The target is the chromosomal replication initiator protein DnaA domain-containing protein, from Bacteria.

Target sequence: MNKITSSNQYFFNFQRDLNASLDNFYFSKKNEILKNELDLFINDTDAQNLFISGDKGQGKTFLLNCTLNHKNFSDKKCLYIDIENINDNVNVFNEIDSFSVICIDNIHCSTKDIEVELFNLVNKAFASNIKLLISSQLHISQLDLFPDLLSRIKQMNCFSIEQISDDEVDDVIDFMNLKLKLFFSKELIEDISKIVRRDISSIKELFVELEQFLYSEKKKPSKRTIMGFLKKRTNQ

Starting minibinder sequence: MEEAEKIAEKIDEFLEELKGANPNHVFLLTIKVNGKSYAYLIELKPENGLEIAGYRFRIEDGELTEIEKLD

Structure prediction before any mutation:
């Protein structure tokens, strides 16, 4: 069993995405209600606090960061916390009620001490003007949190971010094509759609890599070369 | 002080990621040192004080400015 060497283990993990924008997120038709409720959360001072669940790769973290980056919150004291990254450092919840907008990512990773702090935070957000947006990989019915905290979360505005359907993959590929200005033909888009995973985060990562590849090429690569590049990275 | 310099390097990486960030926002710094995890909320305003692994660090206006051993 390998162990971390004690004398040279210095790790830093920065997960705040300062460039995330809602303009760059594909909303499936299945997520139209979530989109509308997120718009209300951003634009309405009296909007309910929001809980979003969804499988890994469906864009929860991206949406949380998009929300904090929104211009309506540019003058607000905002905070993003990924529970997975704080371990047992409950001190980050000291004075947390001084913030106006708080995003808490991955609450399914909570320890018992963090659950106590989250319970206090949610209660404060219900009683004050703190806007709270919380995420979980697990659905509300699957969360293993102590009952009082779970009861409070269930009183929030709760939504699941749904995976795109198979018939939306072409639309996601075309969305990326348009946003990155790649000018791919419809035929090429259809070919790409057949080899990608139905996972928005994976498709976005793939297209970022593809854009870098295309930029580095002095000659316009063939469709065969583009498909070869993509097939290596998708493990269809 | 070699340990403090390694920690400072990680703090500098964090501060580099924050260049151009919204000065009204607060950012979570997490650092793991020899298996122990530390977390601090960093404001880009005048100053922050951090205590990590027996050292004190000071961030002023988004720049690491002081390092001292605590004891």
């Amino acid at each position: 069993m390998n162990k971390i060497t004690s004398s040279n283990q210095y790790f830093f993990n920065f997960q705040r995405d300062l460039n995330a924008s809602l303009d760059n997120f594909y909303f499936s038709k299945k997520n139209e209600i979530l989109k509308n409720e997120l718009d209300l959360f951003i634009n309405d001072t009296d909007a309910q606090n929001l809980f979003i669940s969804g499988d890994k790769g469906q864009g929860k973290t991206f949406l949380l960061n998009c929300t904090l980056n929104h211009k309506n919150f540019s003058d607000k004291k905002c905070l993003y916390i990924d529970i997975e990254n704080i371990n047992d450092n409950v001190n980050v919840f000291n004075e947390i009620d001084s913030f106006s907008v708080i995003c808490i990512d991955n609450i399914h990773c909570s320890t018992k001490d963090i659950e106590v702090e989250l319970f206090n935070l949610v209660n404060k957000a219900f009683a004050s003007n703190i806007k709270l947006l919380i995420s979980s990989q697990l659905h509300i019915s699957q969360l293993d949190l102590f009952p009082d905290l779970l009861s409070r979360i269930k009183q929030m505005n709760c939504f699941s971010i749904e995976q795109i359907s198979d018939d939306e993959v072409d639309d996601v590929i075309d969305f990326m094509n348009l946003k990155l200005k790649l000018f791919f033909s419809k035929e090429l888009i259809e070919d790409i759609s057949k080899i990608v995973r139905r996972d928005i985060s994976s498709i976005k990562e793939l297209f970022v890599e593809l854009e870098q590849f295309l930029y580095s090429e002095k000659k316009k690569p063939s469709k065969r070369t583009i498909m070869g590049f993509l097939k290596k990275r998708t493990n269809q | 002080m070699e340990e403090a310099e390694k920690i400072a390097e990680k703090i500098d990486e964090f501060l580099e990621e924050l260049k151009g960030a919204n000065p009204n926002h607060v950012f979570l710094l997490t650092i793991k040192v020899n298996g122990k995890s530390y977390a601090y909320l960093i404001e880009l305003k005048p100053e922050n004080g951090l205590e990590i692994a027996g050292y004190r660090f000071r961030i002023e206006d988004g720049e690491l400015t002081e390092i001292e051993k605590l004891d």

Every structure and every effect on binding described here is a computed estimate from a structure prediction model, plausible perhaps, but not measured.

### Mutant 1: K32R, A39P and L41E

The starting design serves as the first parent sequence. Its Lys32, on strand 1, pairs backbone to backbone with the target's Phe11 and rests against that residue. On strand 2, Ala39 touches target Asn89 and makes a backbone hydrogen bond to Asn91, while Leu41 sits among target Leu79, Val92 and Phe99. Together, the three substitutions are expected to reduce affinity strongly, and the parent sequence stands. The model cannot place the mutant reliably, so no new contacts can be read. A likely contributor is the negative charge of Glu41 in a greasy pocket, although the substitutions are not separated.

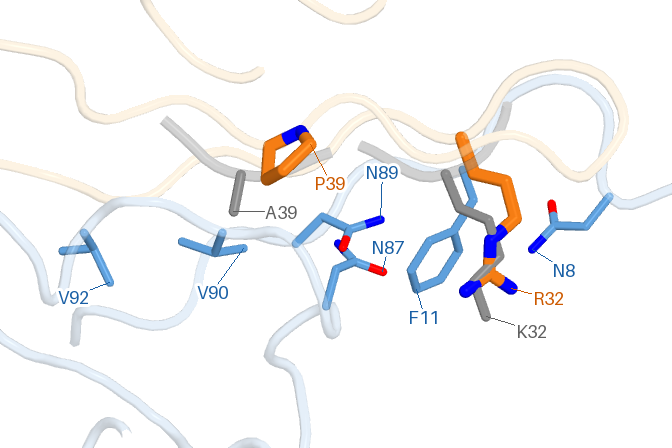
Close-up of K32R and A39P, with old side chains in gray, new ones in orange and target residues, including Phe11, Asn89 and Val92, in blue. Throughout, dashed lines are the polar contacts of just the one model drawn; only those that persist from model to model count as bonds in the text.

### Mutant 2: A39L

This substitution revisits Ala39 alone, with its contact to target Asn89 and its backbone hydrogen bond to Asn91. Affinity is expected to stay about the same, so Ala39 is kept. Leu39 reaches target Ile86 as well as Asn89, but the backbone bond to Asn91 is no longer seen. Nearby, the binder's Leu28 loses Ile81, and the Ser37 side chain loses its hydrogen bonds to Asn87 and Asn89. The added nonpolar contact is probably offset by these losses.

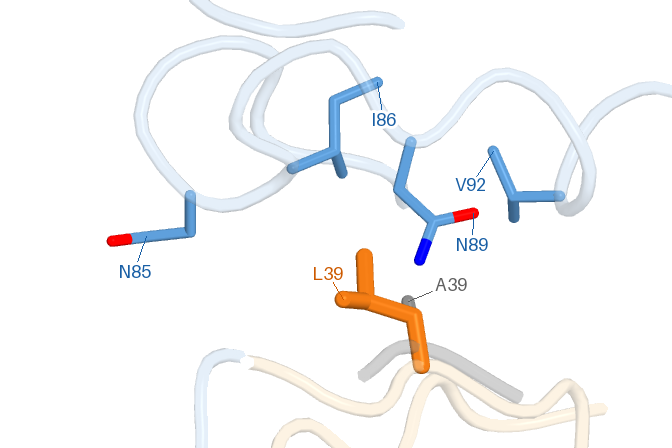
Close-up of A39L beside target residues Asn85, Ile86, Asn89 and Val92.

### Mutant 3: K6E, F14S and A21R

Two of these residues lie on helix 1: Lys6, which covers target Tyr10, and Phe14, which packs against target Phe12 and Phe14. Ala21, in the following loop, touches target Leu18. The combined mutant is expected to reduce affinity by a large margin, leaving the parent sequence unchanged. Its binding pose is too uncertain to yield contacts. Replacing the Phe14 ring with a small polar serine plausibly costs nonpolar contact, but the result belongs to all three substitutions.

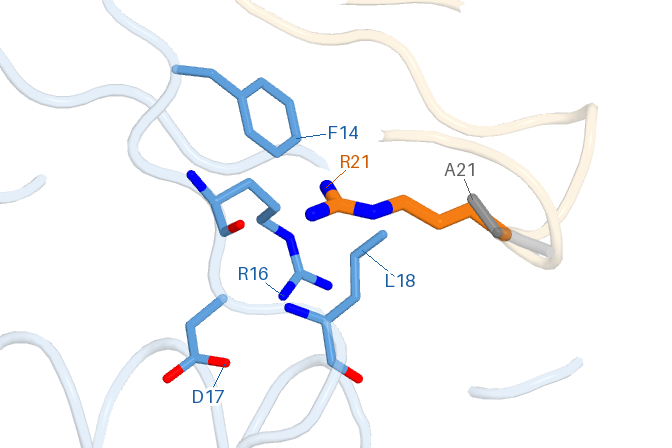
Close-up of A21R, laid onto the earlier design's pose, near target residues Phe14, Arg16, Asp17 and Leu18.

### Mutant 4: E13V, N24D and L28R

In the parent sequence, Glu13 on helix 1 lies against target Phe12, the side chain of loop residue Asn24 hydrogen-bonds to the backbone of target Ser74, and Leu28 on strand 1 packs between target Ile81 and Ile86. A strong reduction in affinity is expected from the trio, which is not carried forward. Again the model offers no dependable placement. Arginine's charge is likely a poor match for the two isoleucines, though the shares of E13V and N24D remain unknown.

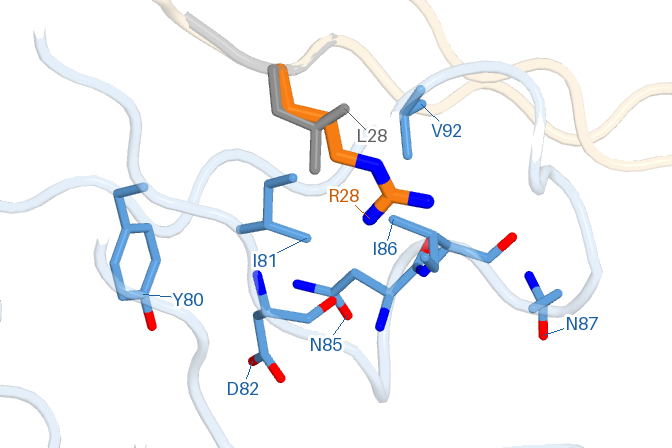
Close-up of L28R, laid onto the earlier design's pose, near target residues Ile81, Ile86 and Val92.

### Mutant 5: H25Y

His25 opens strand 1. Its side chain hydrogen-bonds to the backbone of target Phe73 and also packs on Cys78. Substitution by tyrosine is expected to reduce affinity, and histidine is retained. No trustworthy contacts emerge for Tyr25. The larger side chain may not fit the space that histidine occupies.

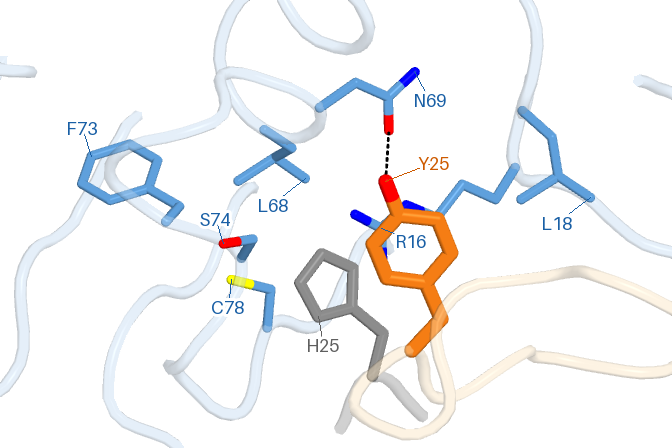
Close-up of H25Y near target residues Phe73, Ser74 and Cys78.

### Mutant 6: L28V

Here Leu28, which packs on target Ile81 and Ile86, becomes the smaller, still nonpolar valine. The mutant is expected to enhance affinity, and L28V enters the parent sequence. Val28 makes only light contact with target Leu79, Tyr80, Ile81, Ile86 and Val92, while the neighboring Thr30 gains a hydrogen bond to Asn85. Valine's smaller size may suit this crowded nonpolar site better, even though its own contacts are weaker.

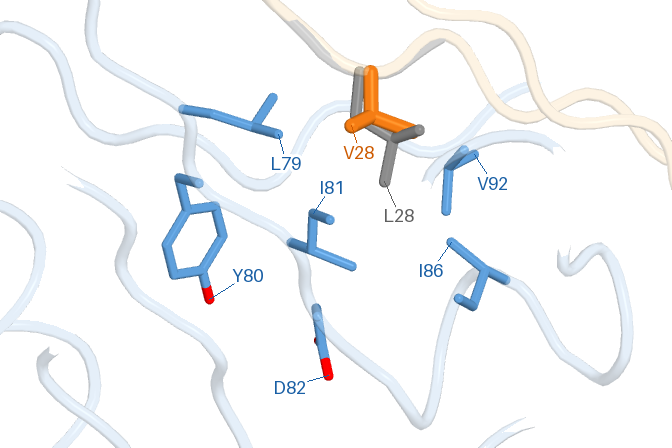
Close-up of L28V among target residues Leu79, Ile81, Ile86 and Val92.

### Mutant 7: S37L

Ser37, on strand 2, uses its side chain to hydrogen-bond with target Asn87 and Asn89, and its backbone also bonds to Asn89. With leucine in its place, affinity is expected to remain much as it was; the parent sequence keeps serine. Leu37 packs on target Ile86 and Asn87 and preserves the backbone bond. Elsewhere, Glu3 gains a hydrogen bond to Tyr10 as Thr30 loses the one to Asn85. Nonpolar contact appears to substitute for the lost polar contacts.

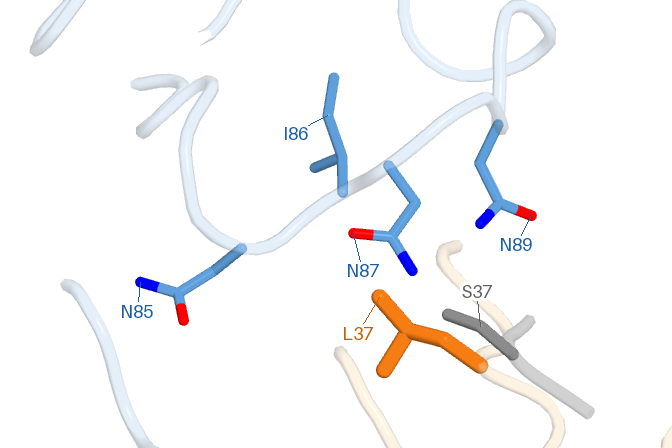
Close-up of S37L near target residues Asn85, Ile86, Asn87 and Asn89.

### Mutant 8: F27Q

Phe27, on strand 1, packs against target Arg16 and Leu18. Its substitution by glutamine is expected to reduce affinity, so phenylalanine stays. Gln27 still touches Arg16 but not Leu18, and the binder's Ala21 also loses Leu18. New hydrogen bonds appear from Asn24, His25 and Thr30 to the target, yet Thr30 gives up its bond to Asn85. The loss of nonpolar contact at Leu18 probably outweighs the gains in this sequence.

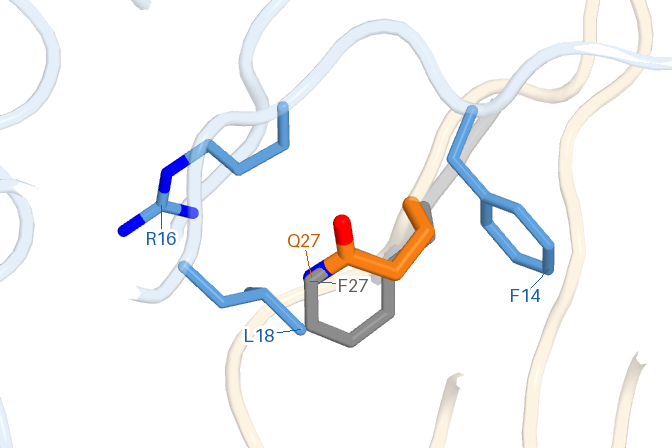
Close-up of F27Q near target residues Phe14, Arg16 and Leu18.

### Mutant 9: K32F

In the current parent sequence, Lys32 is held by backbone pairing with target Phe11. Putting phenylalanine there is expected to leave affinity essentially unaltered, and the substitution is not adopted. Phe32 keeps the pairing and packs on Phe11, while Glu3 and Thr30 gain hydrogen bonds to the target. Since the backbone pairing survives, the side chain may matter little here; the contacts do not explain why the additions bring no predicted benefit.

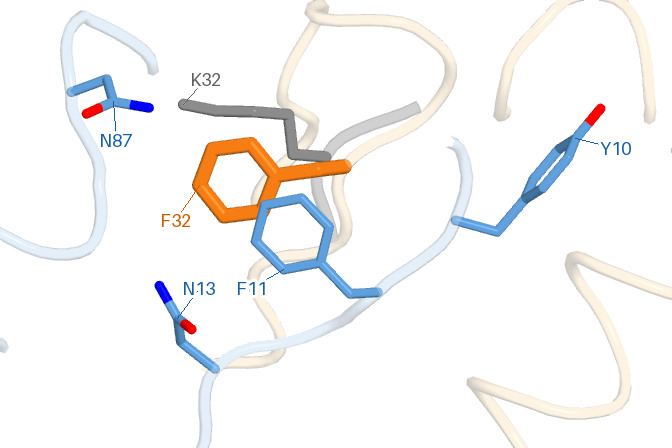
Close-up of K32F near target residues Tyr10, Phe11, Asn13 and Asn87.

### Mutant 10: F27R

Position 27 is changed again, this time from the phenylalanine that packs on target Arg16 and Leu18 to arginine. Affinity is expected to fall sharply, and Phe27 remains. The model finds no reliable pose for the mutant. A positive charge placed beside the target's own Arg16 is a plausible source of repulsion.

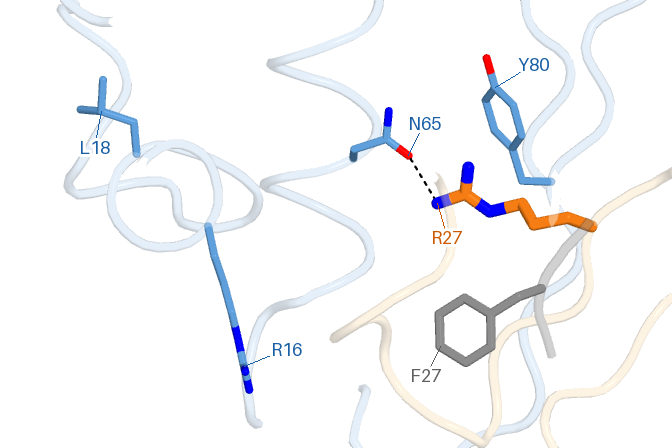
Close-up of F27R near target residues Arg16, Leu18, Asn65 and Tyr80.

### Mutant 11: L41Y

Leu41 contacts target Leu79, Val92 and Phe99 from strand 2. Tyrosine at this position is expected to reduce affinity, and the parent sequence is kept. Tyr41 holds all three contacts and even adds a side-chain hydrogen bond to the backbone of Val92. Other binder residues lose ground, however: Glu13 leaves Phe12, His25 loses the Phe73 backbone, and Ser37 loses its backbone bond to Asn89. The bulkier side chain may disturb the surrounding fit.

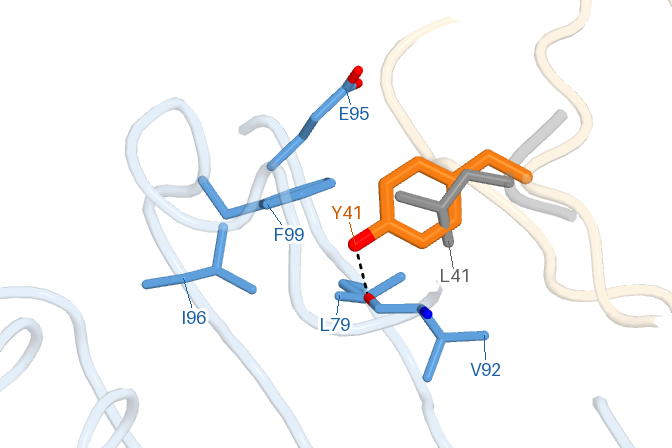
Close-up of L41Y near target residues Leu79, Val92, Glu95 and Phe99.

### Mutant 12: E43K

Glu43, near the end of strand 2, forms a salt bridge with target Lys77. Reversing its charge is expected to enhance affinity, and E43K joins L28V in the parent sequence. Lys43 now pairs with target Glu95. Phe27 additionally reaches target Phe14, and Thr30 gains two hydrogen bonds, whereas Glu13, Phe14 and Val26 each lose a contact. One salt bridge replaces another, so the contacts do not clearly account for the gain.

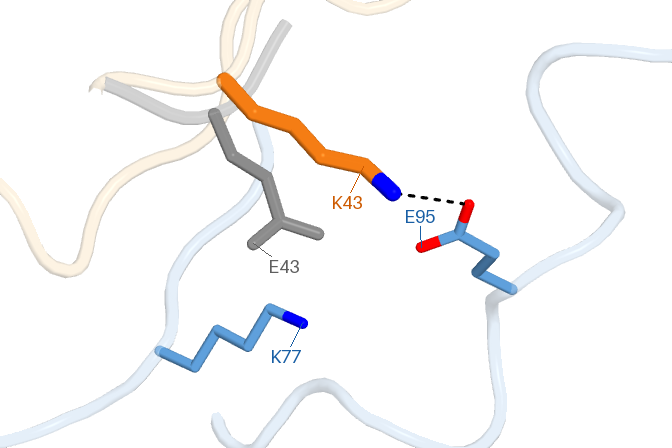
Close-up of E43K near target residues Lys77 and Glu95.

### Mutant 13: F14A, E17S and V28T

On helix 1, Phe14 packs on target Phe12 and Glu17 on target Phe14; on strand 1, Val28 lightly touches a largely nonpolar group including Ile81, Ile86 and Val92. The three substitutions together are expected to reduce affinity strongly and are discarded. No contacts can be assigned with confidence. The smaller side chain at position 14 and the more polar one at 28 would both be expected to weaken nonpolar contact, but their effects cannot be separated.

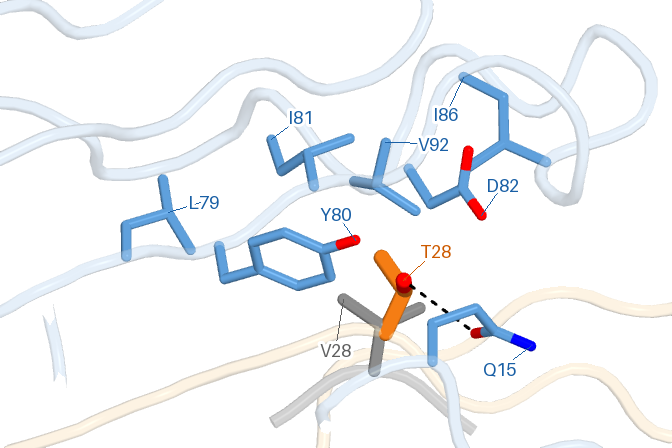
Close-up of V28T near target residues Leu79, Ile81, Ile86 and Val92.

### Mutant 14: F14T, L29Y and Y38F

Phe14 and Leu29, from helix 1 and strand 1, both pack on target Phe12, while Tyr38 on strand 2 only grazes Asn89. A large loss of affinity is expected for this combination, and the parent sequence persists. The mutant's pose is unresolved. Loss of the aromatic ring at position 14 is one plausible cause, with L29Y and Y38F as untested alternatives.

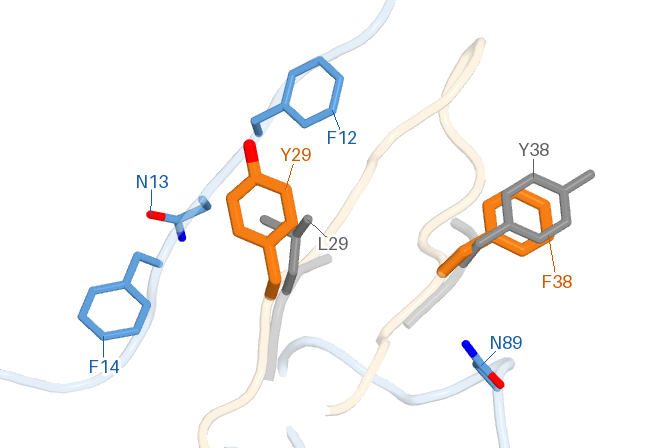
Close-up of L29Y and Y38F near target residues Phe12, Asn13, Phe14 and Asn89.

### Mutant 15: F27Q

The glutamine substitution returns, now in a parent sequence that carries Lys43 and whose Phe27 packs on target Phe14, Arg16 and Leu18. This time affinity is expected to be nearly unchanged, and Phe27 is retained. Gln27 touches Arg16, and its side chain hydrogen-bonds to the backbones of Gln15 and Arg16. These bonds, absent from the earlier F27Q mutant, may compensate for the lost nonpolar contact.

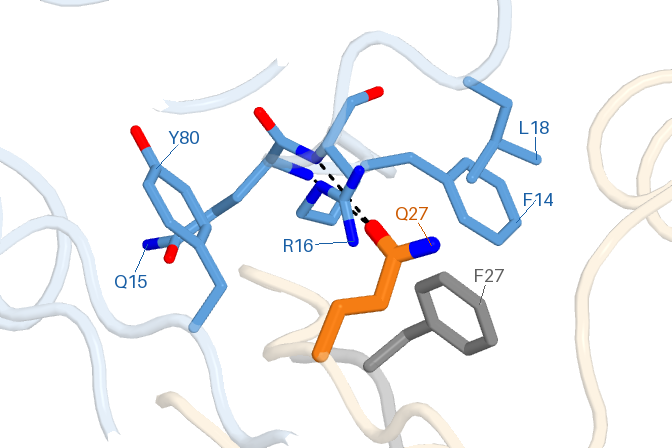
Close-up of F27Q in the parent sequence with Lys43, near target residues Phe14, Gln15, Arg16 and Leu18.

### Mutant 16: E17Y, F27Q and S37L

Glu17 packs on target Phe14, and Phe27 on Phe14, Arg16 and Leu18. Ser37 hydrogen-bonds to Asn87 through its side chain and to Asn89 through its backbone. The triple mutant is expected to enhance affinity, and all three substitutions are carried forward. Tyr17 packs on Phe14 and Leu18 and bonds to the backbone of Arg16; Gln27 keeps Phe14 and Arg16 and bonds to the backbones of Gln15 and Arg16; Leu37 packs on Asn85 and Ile86. Binder Asn34 loses its bonds to Gln9. Tyr17's added aromatic contact may help, but E17Y is never tested alone.

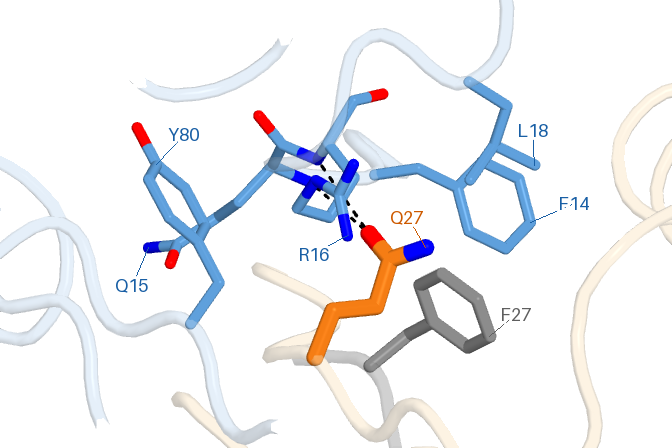
Close-up of F27Q in the mutant that also carries E17Y and S37L, near target residues Phe14, Gln15, Arg16 and Leu18.

### The best design and what this target wants from a binder

The best design is this triple mutant, which differs from the starting design by E17Y, F27Q, L28V, S37L and E43K. Its affinity is expected to be far higher than that of the starting design.

Final binder sequence: MEEAEKIAEKIDEFLEYLKGANPNHVQVLTIKVNGKLYAYLIKLKPENGLEIAGYRFRIEDGELTEIEKLD

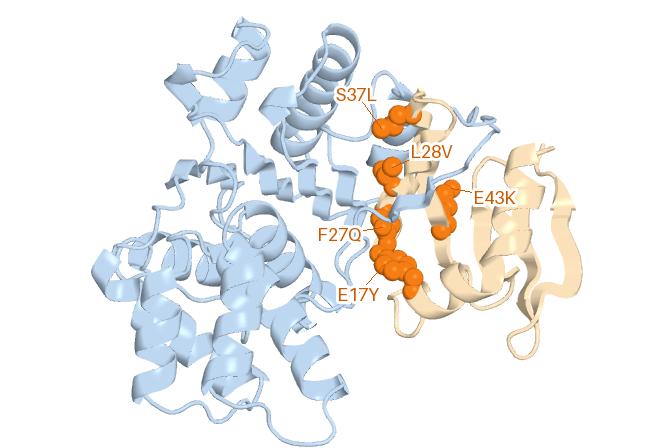
The whole final complex, with the target in pale blue, the binder in pale orange and the side chains that differ from the start as orange spheres.

The predictions favor a binder whose strand 1 pairs with the target's edge from Phe11 to Gln15 and with Cys78 and Tyr80, while helix 1 covers the aromatic residues Tyr10, Phe12 and Phe14. On that helix, position 14 appears to need a large aromatic side chain: serine, alanine and threonine all appear in strongly weakened mutants, though always with other substitutions. Tyrosine at 17 is promising within its combination.

On strand 1, histidine is preferred to tyrosine at 25. Position 27 accepts phenylalanine, or glutamine when the surrounding sequence allows it to bond to the target's backbone, but arginine beside target Arg16 is best avoided. Position 28 favors a compact nonpolar side chain, with valine preferred to leucine; arginine and threonine occur only in weakened combinations. At 32, lysine and phenylalanine appear equivalent.

On strand 2, position 37 tolerates serine or leucine, and 39 alanine or leucine. Leucine is preferred to tyrosine at 41, and glutamate there is suspect, though tested only in company. Lysine at 43, facing target Glu95, is favored over glutamate. Overall, the predictions advise matching nonpolar side chains to the target's greasy surface, keeping the strand's backbone pairing, and avoiding buried or like charges.